The target, an HPF/RaiA family ribosome-associated protein from Flavobacteriaceae: MNVRIEYIQMPVSESMNTKVRRKLDKLVKKFDSIVKAEVTFKQDNDPAGQGKSCAIEVHAPGARLYVRSYSDNFEKSLNESTRDLKRKLRKRKTAMQRHRGVTP

The starting binder, a 119-residue nanobody numbered sequentially rather than by an antibody scheme: QLQLVESGGGLVQPGGSLRLSCEASGFTFSYERSYWYRQAPGKQRELVAFISDSGRTKYADSVKGRFTISRDNAKNTVYLQMNSLRPEDTAIYYCAKANEYGGRLPIYWGKGTPVTVSS

The predicted pose of the binder on its target:
Amino acid sequence: MNVRIEYIQMPVSESMNTKVRRKLDKLVKKFDSIVKAEVTFKQDNDPAGQGKSCAIEVHAPGARLYVRSYSDNFEKSLNESTRDLKRKLRKRKTAMQRHRGVTP
Amino acid sequence: QLQLVESGGGLVQPGGSLRLSCEASGFTFSYERSYWYRQAPGKQRELVAFISDSGRTKYADSVKGRFTISRDNAKNTVYLQMNSLRPEDTAIYYCAKANEYGGRLPIYWGKGTPVTVSS
């Protein structure tokens, strides 16, 4: 799987890159149709300090899935986005299996 | 034009409960963040509760375990359930919403709803 990690107007974090790659490797083992993933870290001027975001876009055959989470901590945002992405991937996989099961 | 209207404030005895509502009109946001702030007389406005577009919540330490933020996207409404109220919770409570737009973060504020906790 091809993984691209972007840091928008902020320094690259190799420890975060390692965490991203570990989480995506686990997803690929469960959802082997994923071809590419793009992870973006960004911070805005949220007045409550909740502007640390992690967006994940994954490309699979016939689909692009996107999630984004905000929190006060980039690792929390990565964890939440990964969880939401896994949820979306599971729903897509179930829908595809139903269609195959219906049209023998 | 986005408008935020709070309701549900009032006078309540210590230990009581109130449910605040914030109804939004004008726009539907896909990735909006929602907040409850409060401002007591002579103090700065402070964050009480936060809910992200994905449903993640955060609370000020002073209200943790007593207040719950939630939302109903079908009604475009955000709630604050306030339980075990204390006199120090007395304040004007403000709903706020933010959505990132073109590299900016516009923040929209309601007019506020007063809450008084007194014997």
């Amino acid at each position: 799987m091809n993984v691209r990690i972007e840091y928008i107007q902020m320094p690259v974090s190799e420890s975060m890159n390692t965490k991203v790659r570990r989480k995506l490797d686990k997803l690929v083992k469960k959802f082997d149709s994923i071809v590419k993933a793009e992870v973006t870290f960004k911070q805005d001027n949220d007045p409550a300090g909740q502007g640390k975001s992690c967006a994940i876009e994954v490309h699979a055959p016939g689909a692009r899935l996107y999630v984004r989470s905000y929190s006060d901590n980039f690792e929390k945002s990565l964890n939440e986005s990964t969880r939401d992405l896994k949820r979306k991937l599971r729903k897509r996989k179930t829908a595809m299996q139903r269609h195959r099961g219906v049209t023998p | 034009q986005l408008q935020l209207v709070e309701s549900g404030g009032g006078l309540v005895q210590p230990g009581g409960s109130l449910r605040l509502s914030c109804e939004a009109s004008g726009f539907t946001f896909s990735y909006e963040r929602s907040y409850w702030y409060r401002q007591a007389p002579g103090k700065q406005r402070e964050l009480v509760a936060f809910i992200s577009d994905s449903g993640r919540t955060k609370y000020a330490d002073s209200v943790k375990g007593r207040f719950t933020i939630s939302r109903d996207n079908a009604k475009n409404t955000v709630y604050l359930q306030m339980n075990s109220l204390r006199p120090e919770d007395t304040a004007i409570y403000y709903c706020a919403k933010a959505n990132e737009y073109g590299g900016r973060l516009p923040i929209y504020w309601g007019k506020g709803t007063p809450v008084t906790v007194s014997s």

The site combined an acidic target loop bearing D44 and D46, strands presenting K42, R68 and Y70, and a helix carrying E80. The nanobody reached it with all three CDRs and several framework residues. All structures were computed, and the binding outcomes were predictions drawn from them, not measurements. Each mutant was built on and compared with the reference, the best binder so far, initially the starting design.

The predicted outcome of Y35F/D53L/E100D for engagement of the target was a loss. In the reference, binder Y35 hydrogen-bonded to target D46, D53 lay against target Y70, and E100 formed salt bridges with target K42 and R68. The mutant could not be placed reliably, and the missing hydroxyl, the added hydrophobe and the shortened acid all remained possible causes.

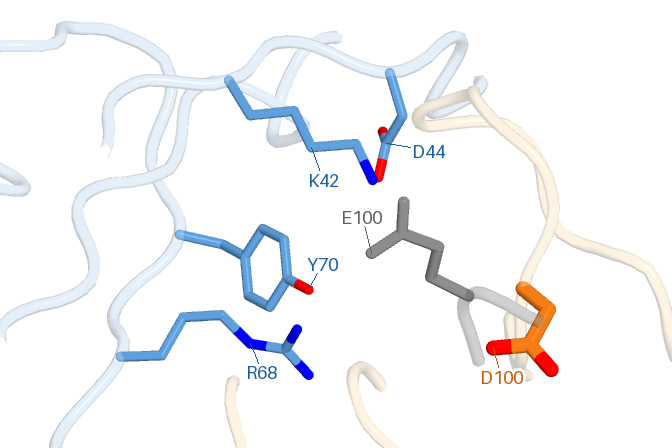
E100D laid onto the reference pose, with the old side chain gray, the new one orange, and target K42, D44, R68 and Y70 blue. Dashes in these pictures mark polar contacts in a single prediction; some don't hold up in repeat predictions, and the text doesn't count them.

D53N was predicted to stabilize the complex greatly, and this mutant became the reference. The CDR2 aspartate had rested against target Y70, whereas asparagine hydrogen-bonded to the backbone of target R68. An amide can donate a hydrogen bond where a carboxylate of similar size cannot, which probably suited the exposed strand backbone.

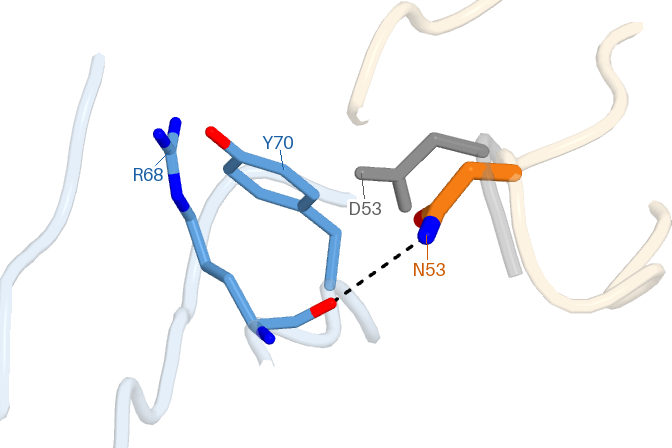
D53N beside target R68 and Y70.

The computed effect of L105T on binding was strongly unfavorable. Leucine in CDR3 had packed against target D44 and D46, while the shorter threonine only grazed target K42 and D44. Even charged residues offer surface for packing, and threonine apparently covered too little of it.

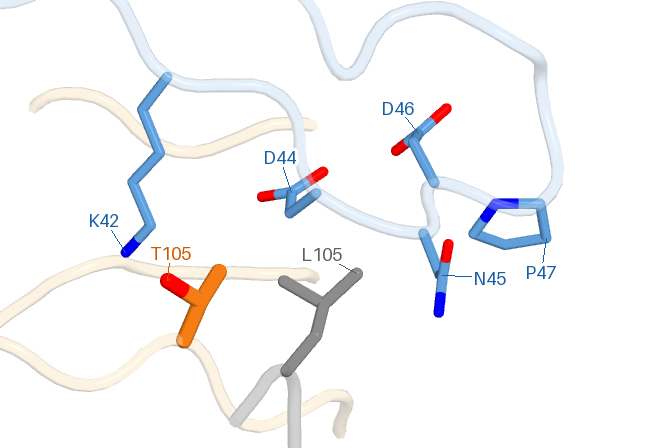
L105T with target K42 and D44 through P47.

For L105Y, the expected result was a large loss of engagement. Tyrosine kept no lasting contact with the target, forfeiting the packing on its D44 and D46. Since a smaller and a larger residue both fared badly, the position seemed to depend on leucine's shape or aliphatic character.

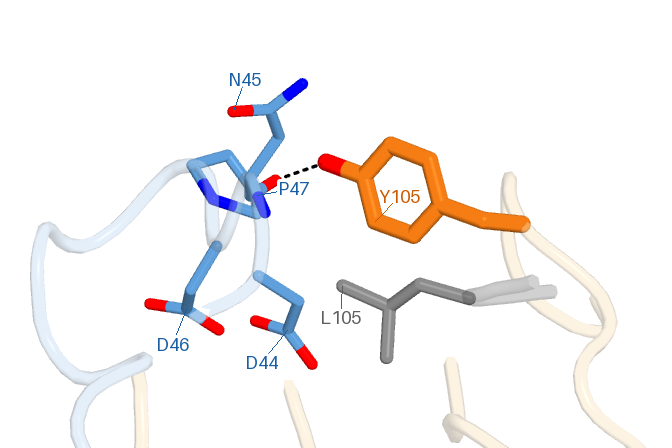
L105Y next to target D44, N45, D46 and P47.

R33Y/S54D/R56K greatly destabilized the modelled complex, leaving no dependable pose. Binder R33 had formed salt bridges with target D44 and D46, while S54 and R56 met target E80 through a hydrogen bond and a salt bridge. Removing a cation from one acidic patch and adding an anion beside another could each have hurt.

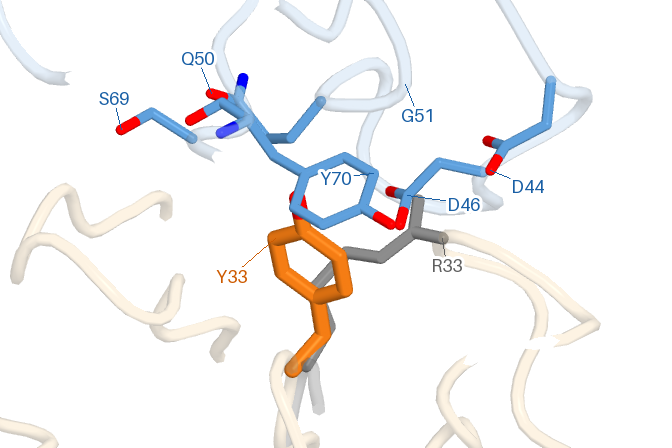
R33Y overlaid on the reference pose, near target D44, D46 and Y70.

The predicted effect of Y31F/N53D/L105P on binding was highly unfavorable. The substitutions removed the groups through which binder Y31 and N53 could bond to the backbone of target Y66 and R68, along with the leucine on the acidic loop. The mutant's placement was uncertain, and the cost could not be apportioned.

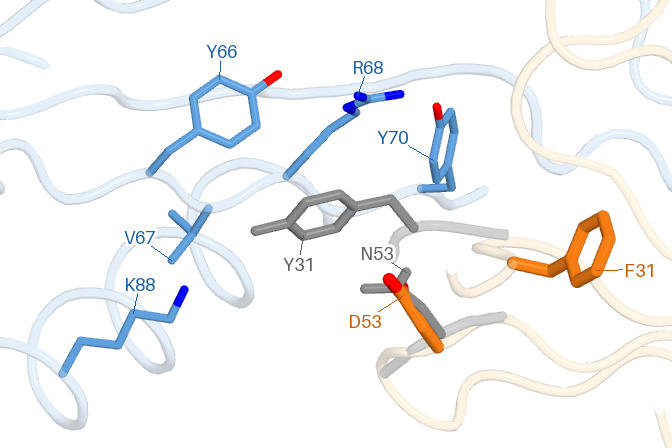
Y31F and N53D on the reference pose, with target Y66, V67, R68, Y70 and K88.

The outcome of E100F was a large loss in predicted engagement. The CDR3 glutamate had made a salt bridge with target K42, and phenylalanine merely packed against that lysine. Nonpolar contact was apparently a poor replacement for complementary charge.

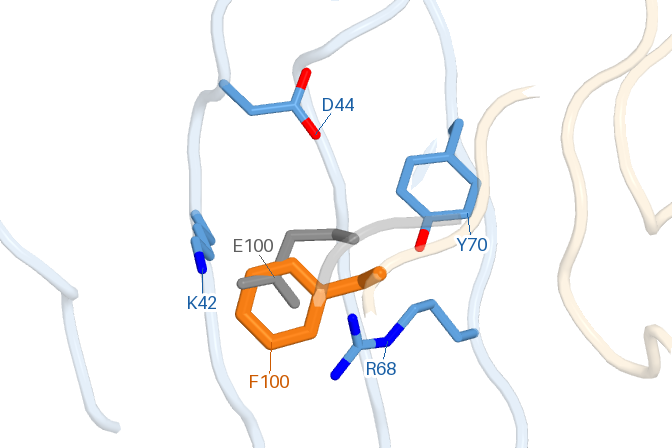
E100F among target K42, D44, R68 and Y70.

N99V was computed to destabilize the complex. Neither residue at this CDR3 position touched the target consistently, so the contacts did not explain the result. A β-branched side chain may have altered the loop's conformation.

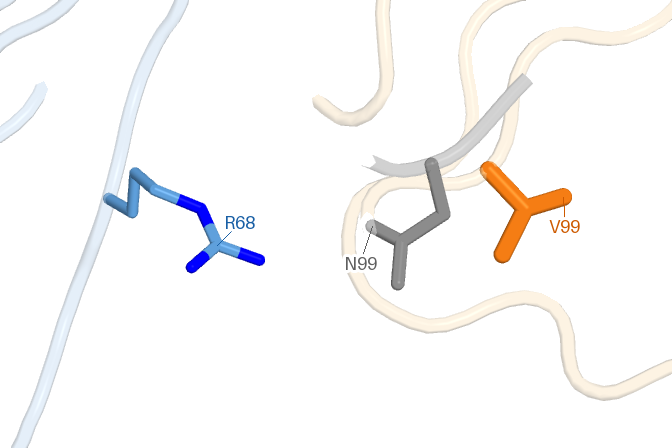
N99V with target R68.

The expected effect of I107L on binding was favorable, and the substitution joined D53N in the reference. Isoleucine had made no persistent target contact in the preceding reference, whereas leucine brushed target P47. Moving the branch point may have eased the fit of CDR3, though so light a contact was a thin explanation. The gain came despite binder E100 now lying near the like charge of target D44.

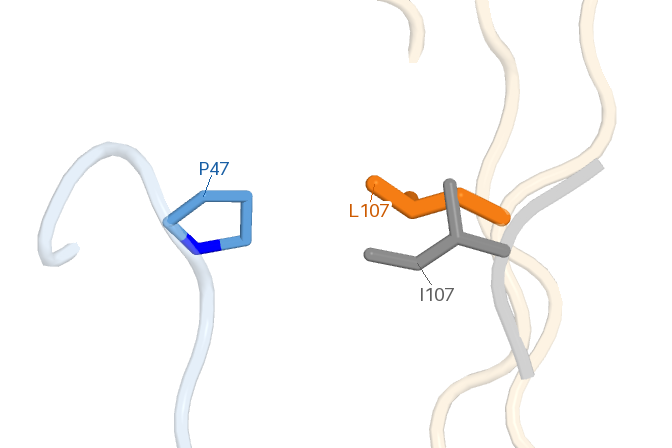
I107L beside target P47.

S52D/S54R/G103L brought a large loss in modelled engagement, with no trustworthy pose. Binder S52 had skimmed target Y70, S54 had hydrogen-bonded to target E80, and G103 had no regular partner. Crowding in CDR2 or the loss of glycine's flexibility in CDR3 might have been responsible.

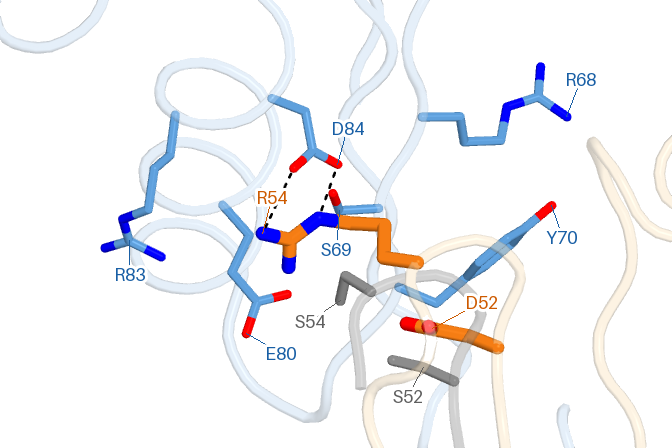
S54R and S52D with target R68, Y70, E80, R83 and D84.

S34M left the predicted stability of the complex about unchanged and was not retained. Neither side chain at this CDR1 position engaged the target, but other contacts shifted. Binder Y31 lost its backbone bond to target Y66 and its packing on target V67 and R68. Meanwhile, binder E32 gained a salt bridge to target R68, and R56 a bond to the backbone of target Y70. These changes may have cancelled.

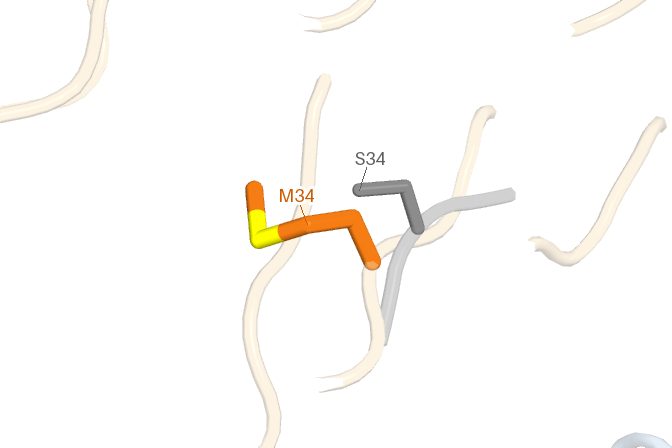
S34M, with no target residue close enough to be drawn.

The computed effect of Y31E on binding was essentially null, and the reference stood. The CDR1 tyrosine had lain along target Y66, V67 and R68, hydrogen-bonding to the Y66 backbone and to target K88. Glutamate scarcely reached target Y70, against which binder N53 now packed. The tyrosine's extensive contacts thus seemed dispensable.

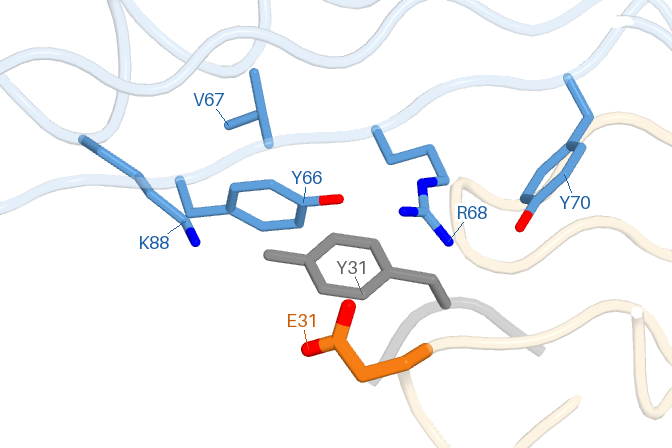
Y31E with target Y66, V67, R68, Y70 and K88.

The predicted outcome of R33V was a severe loss of engagement. The CDR1 arginine had bridged target D44 and D46, bonded to the backbone of target Q50 and leaned on target Y70. Valine offers neither the charge nor the reach, which probably explained why no convincing pose emerged.

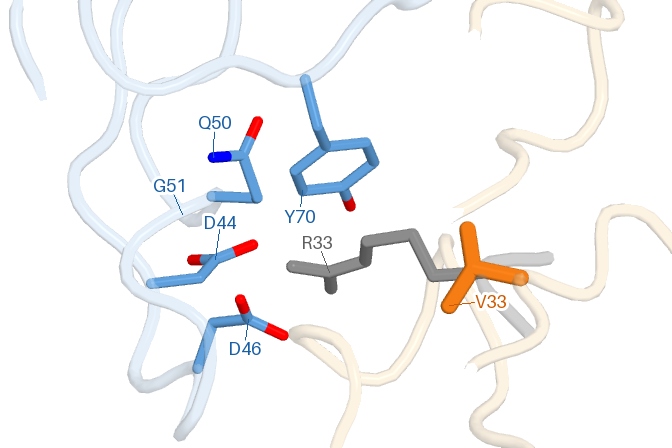
R33V amid target D44, D46, Q50, G51 and Y70.

N53D/L105T/L107F was predicted to destabilize the complex greatly, and its pose was unresolved. It removed the amide that bonded to the backbone of target R68 and replaced both leucines facing the target loop at D44, D46 and P47. Aspartate at 53 and threonine at 105 had each fared poorly in single comparisons, so little could be inferred about L107F.

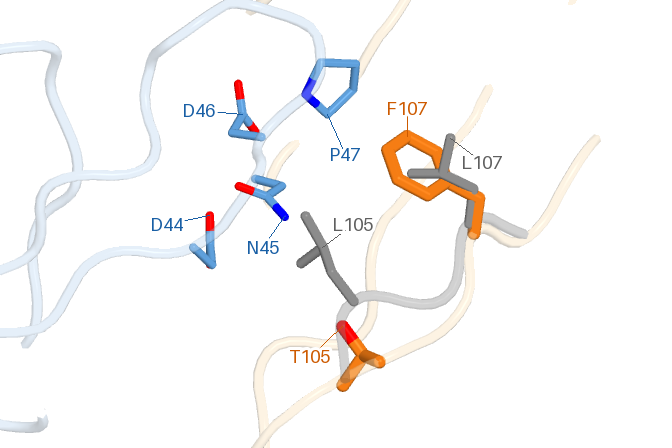
L105T and L107F set on the reference pose, beside target D44 through P47.

The expected effect of R33E on binding was strongly unfavorable, and no reliable complex was obtained. The substitution put an acid where arginine had paired with target D44 and D46. Repulsion was plausible, although the valine result suggested that losing arginine was damaging enough.

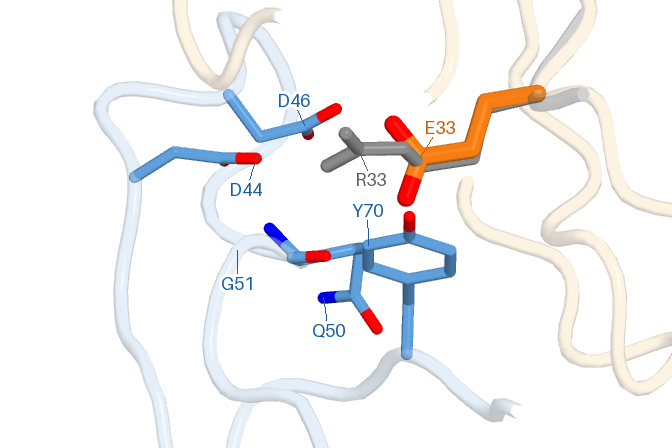
R33E with target D44, D46, Q50, G51 and Y70.

For F50T, the computed outcome was a large loss of engagement. The CDR2 phenylalanine had packed against target A48 and Q50, and the mutant had no well-defined pose. A small polar residue presumably could not support the target loop as the broad ring had.

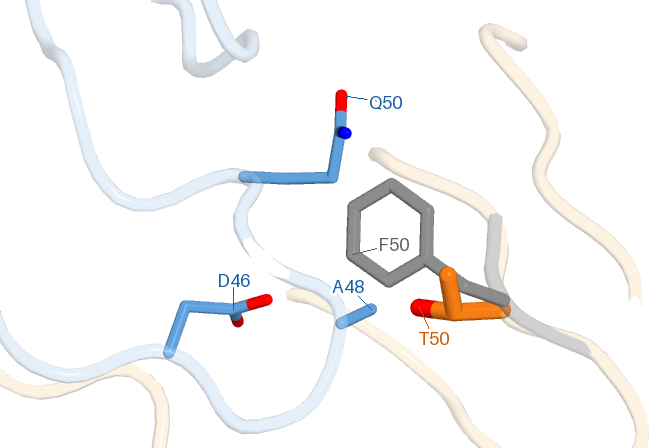
F50T near target D46, A48 and Q50.

Y31E/S54T/P106T stabilized the modelled complex, and all three substitutions entered the reference. Binder E31 traded the tyrosine's contacts for glancing ones with target R68 and Y70, T54 preserved the hydrogen bond to target E80, and position 106 still lacked a steady partner. Binder N53 gained packing on target Y70, while L105 lost that on target D46. Because Y31E alone had been neutral, the benefit probably involved one or both threonines, but the contacts did not show how.

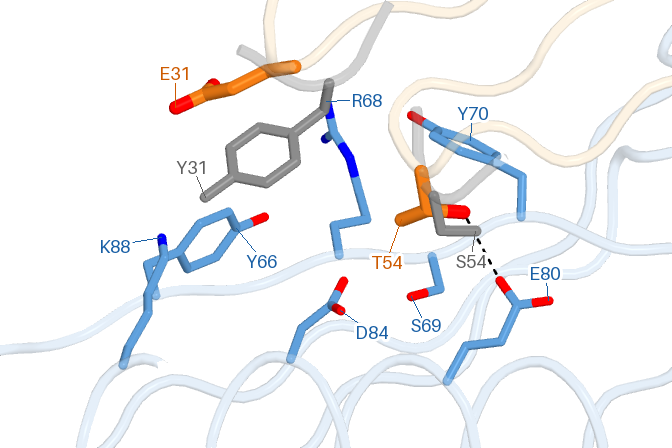
Y31E and S54T with target Y66, R68, Y70, E80 and K88.

The predicted effect of N53D/T54H/R56N on binding was unfavorable, despite new hydrogen bonds. Binder D53 bonded to the backbone of target Y70, H54 to target S69 and D84, and N56 to target K76 and E80. These apparently did not repay the loss of the N53 bond to the target R68 backbone, together with the T54 hydrogen bond and R56 salt bridge to target E80.

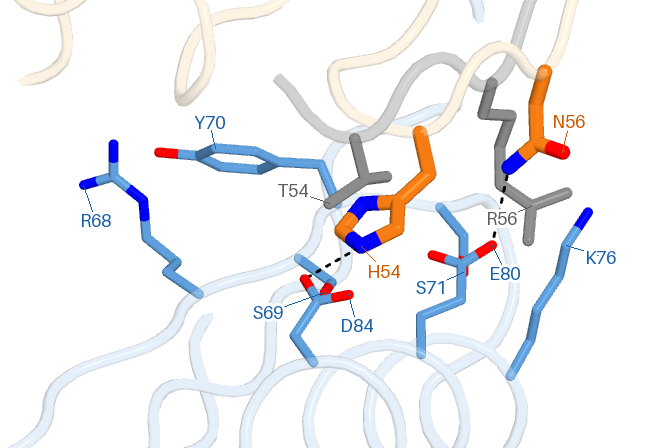
R56N and T54H with target S69, S71, K76, E80 and D84.

The best design overall, predicted to bind far better than the start, carried Y31E/D53N/S54T/P106T/I107L: QLQLVESGGGLVQPGGSLRLSCEASGFTFSEERSYWYRQAPGKQRELVAFISNTGRTKYADSVKGRFTISRDNAKNTVYLQMNSLRPEDTAIYYCAKANEYGGRLTLYWGKGTPVTVSS

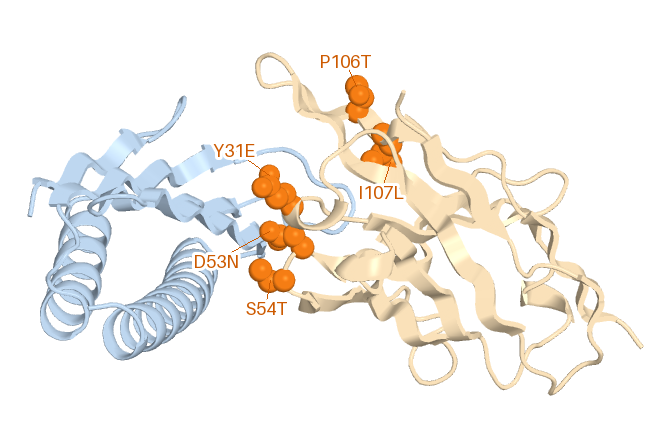
The final complex, with the target pale blue, the binder pale orange and the side chains that differ from the start as orange spheres.

The predictions favored a binder that met the target's acidic loop with both charge and fitted packing: arginine at 33 for target D44 and D46, leucine at 105 against target D44, and phenylalanine at 50 against target A48 and Q50. Along the strands, they favored an amide at 53 for the backbone of target R68 and glutamate at 100 for target K42. The best design also had Y35 bonded to target D46, and a small hydroxyl residue at 54 and arginine at 56 on target E80, though none of these was tested singly. Leucine was preferred to isoleucine at 107, and position 31 accepted tyrosine or glutamate.

The changes to avoid, by these predictions, were removing the charge pairs at 33 and 100, placing aspartate at 53 or valine at 99, and exchanging the hydrophobes at 50 and 105 for more polar residues of a different size.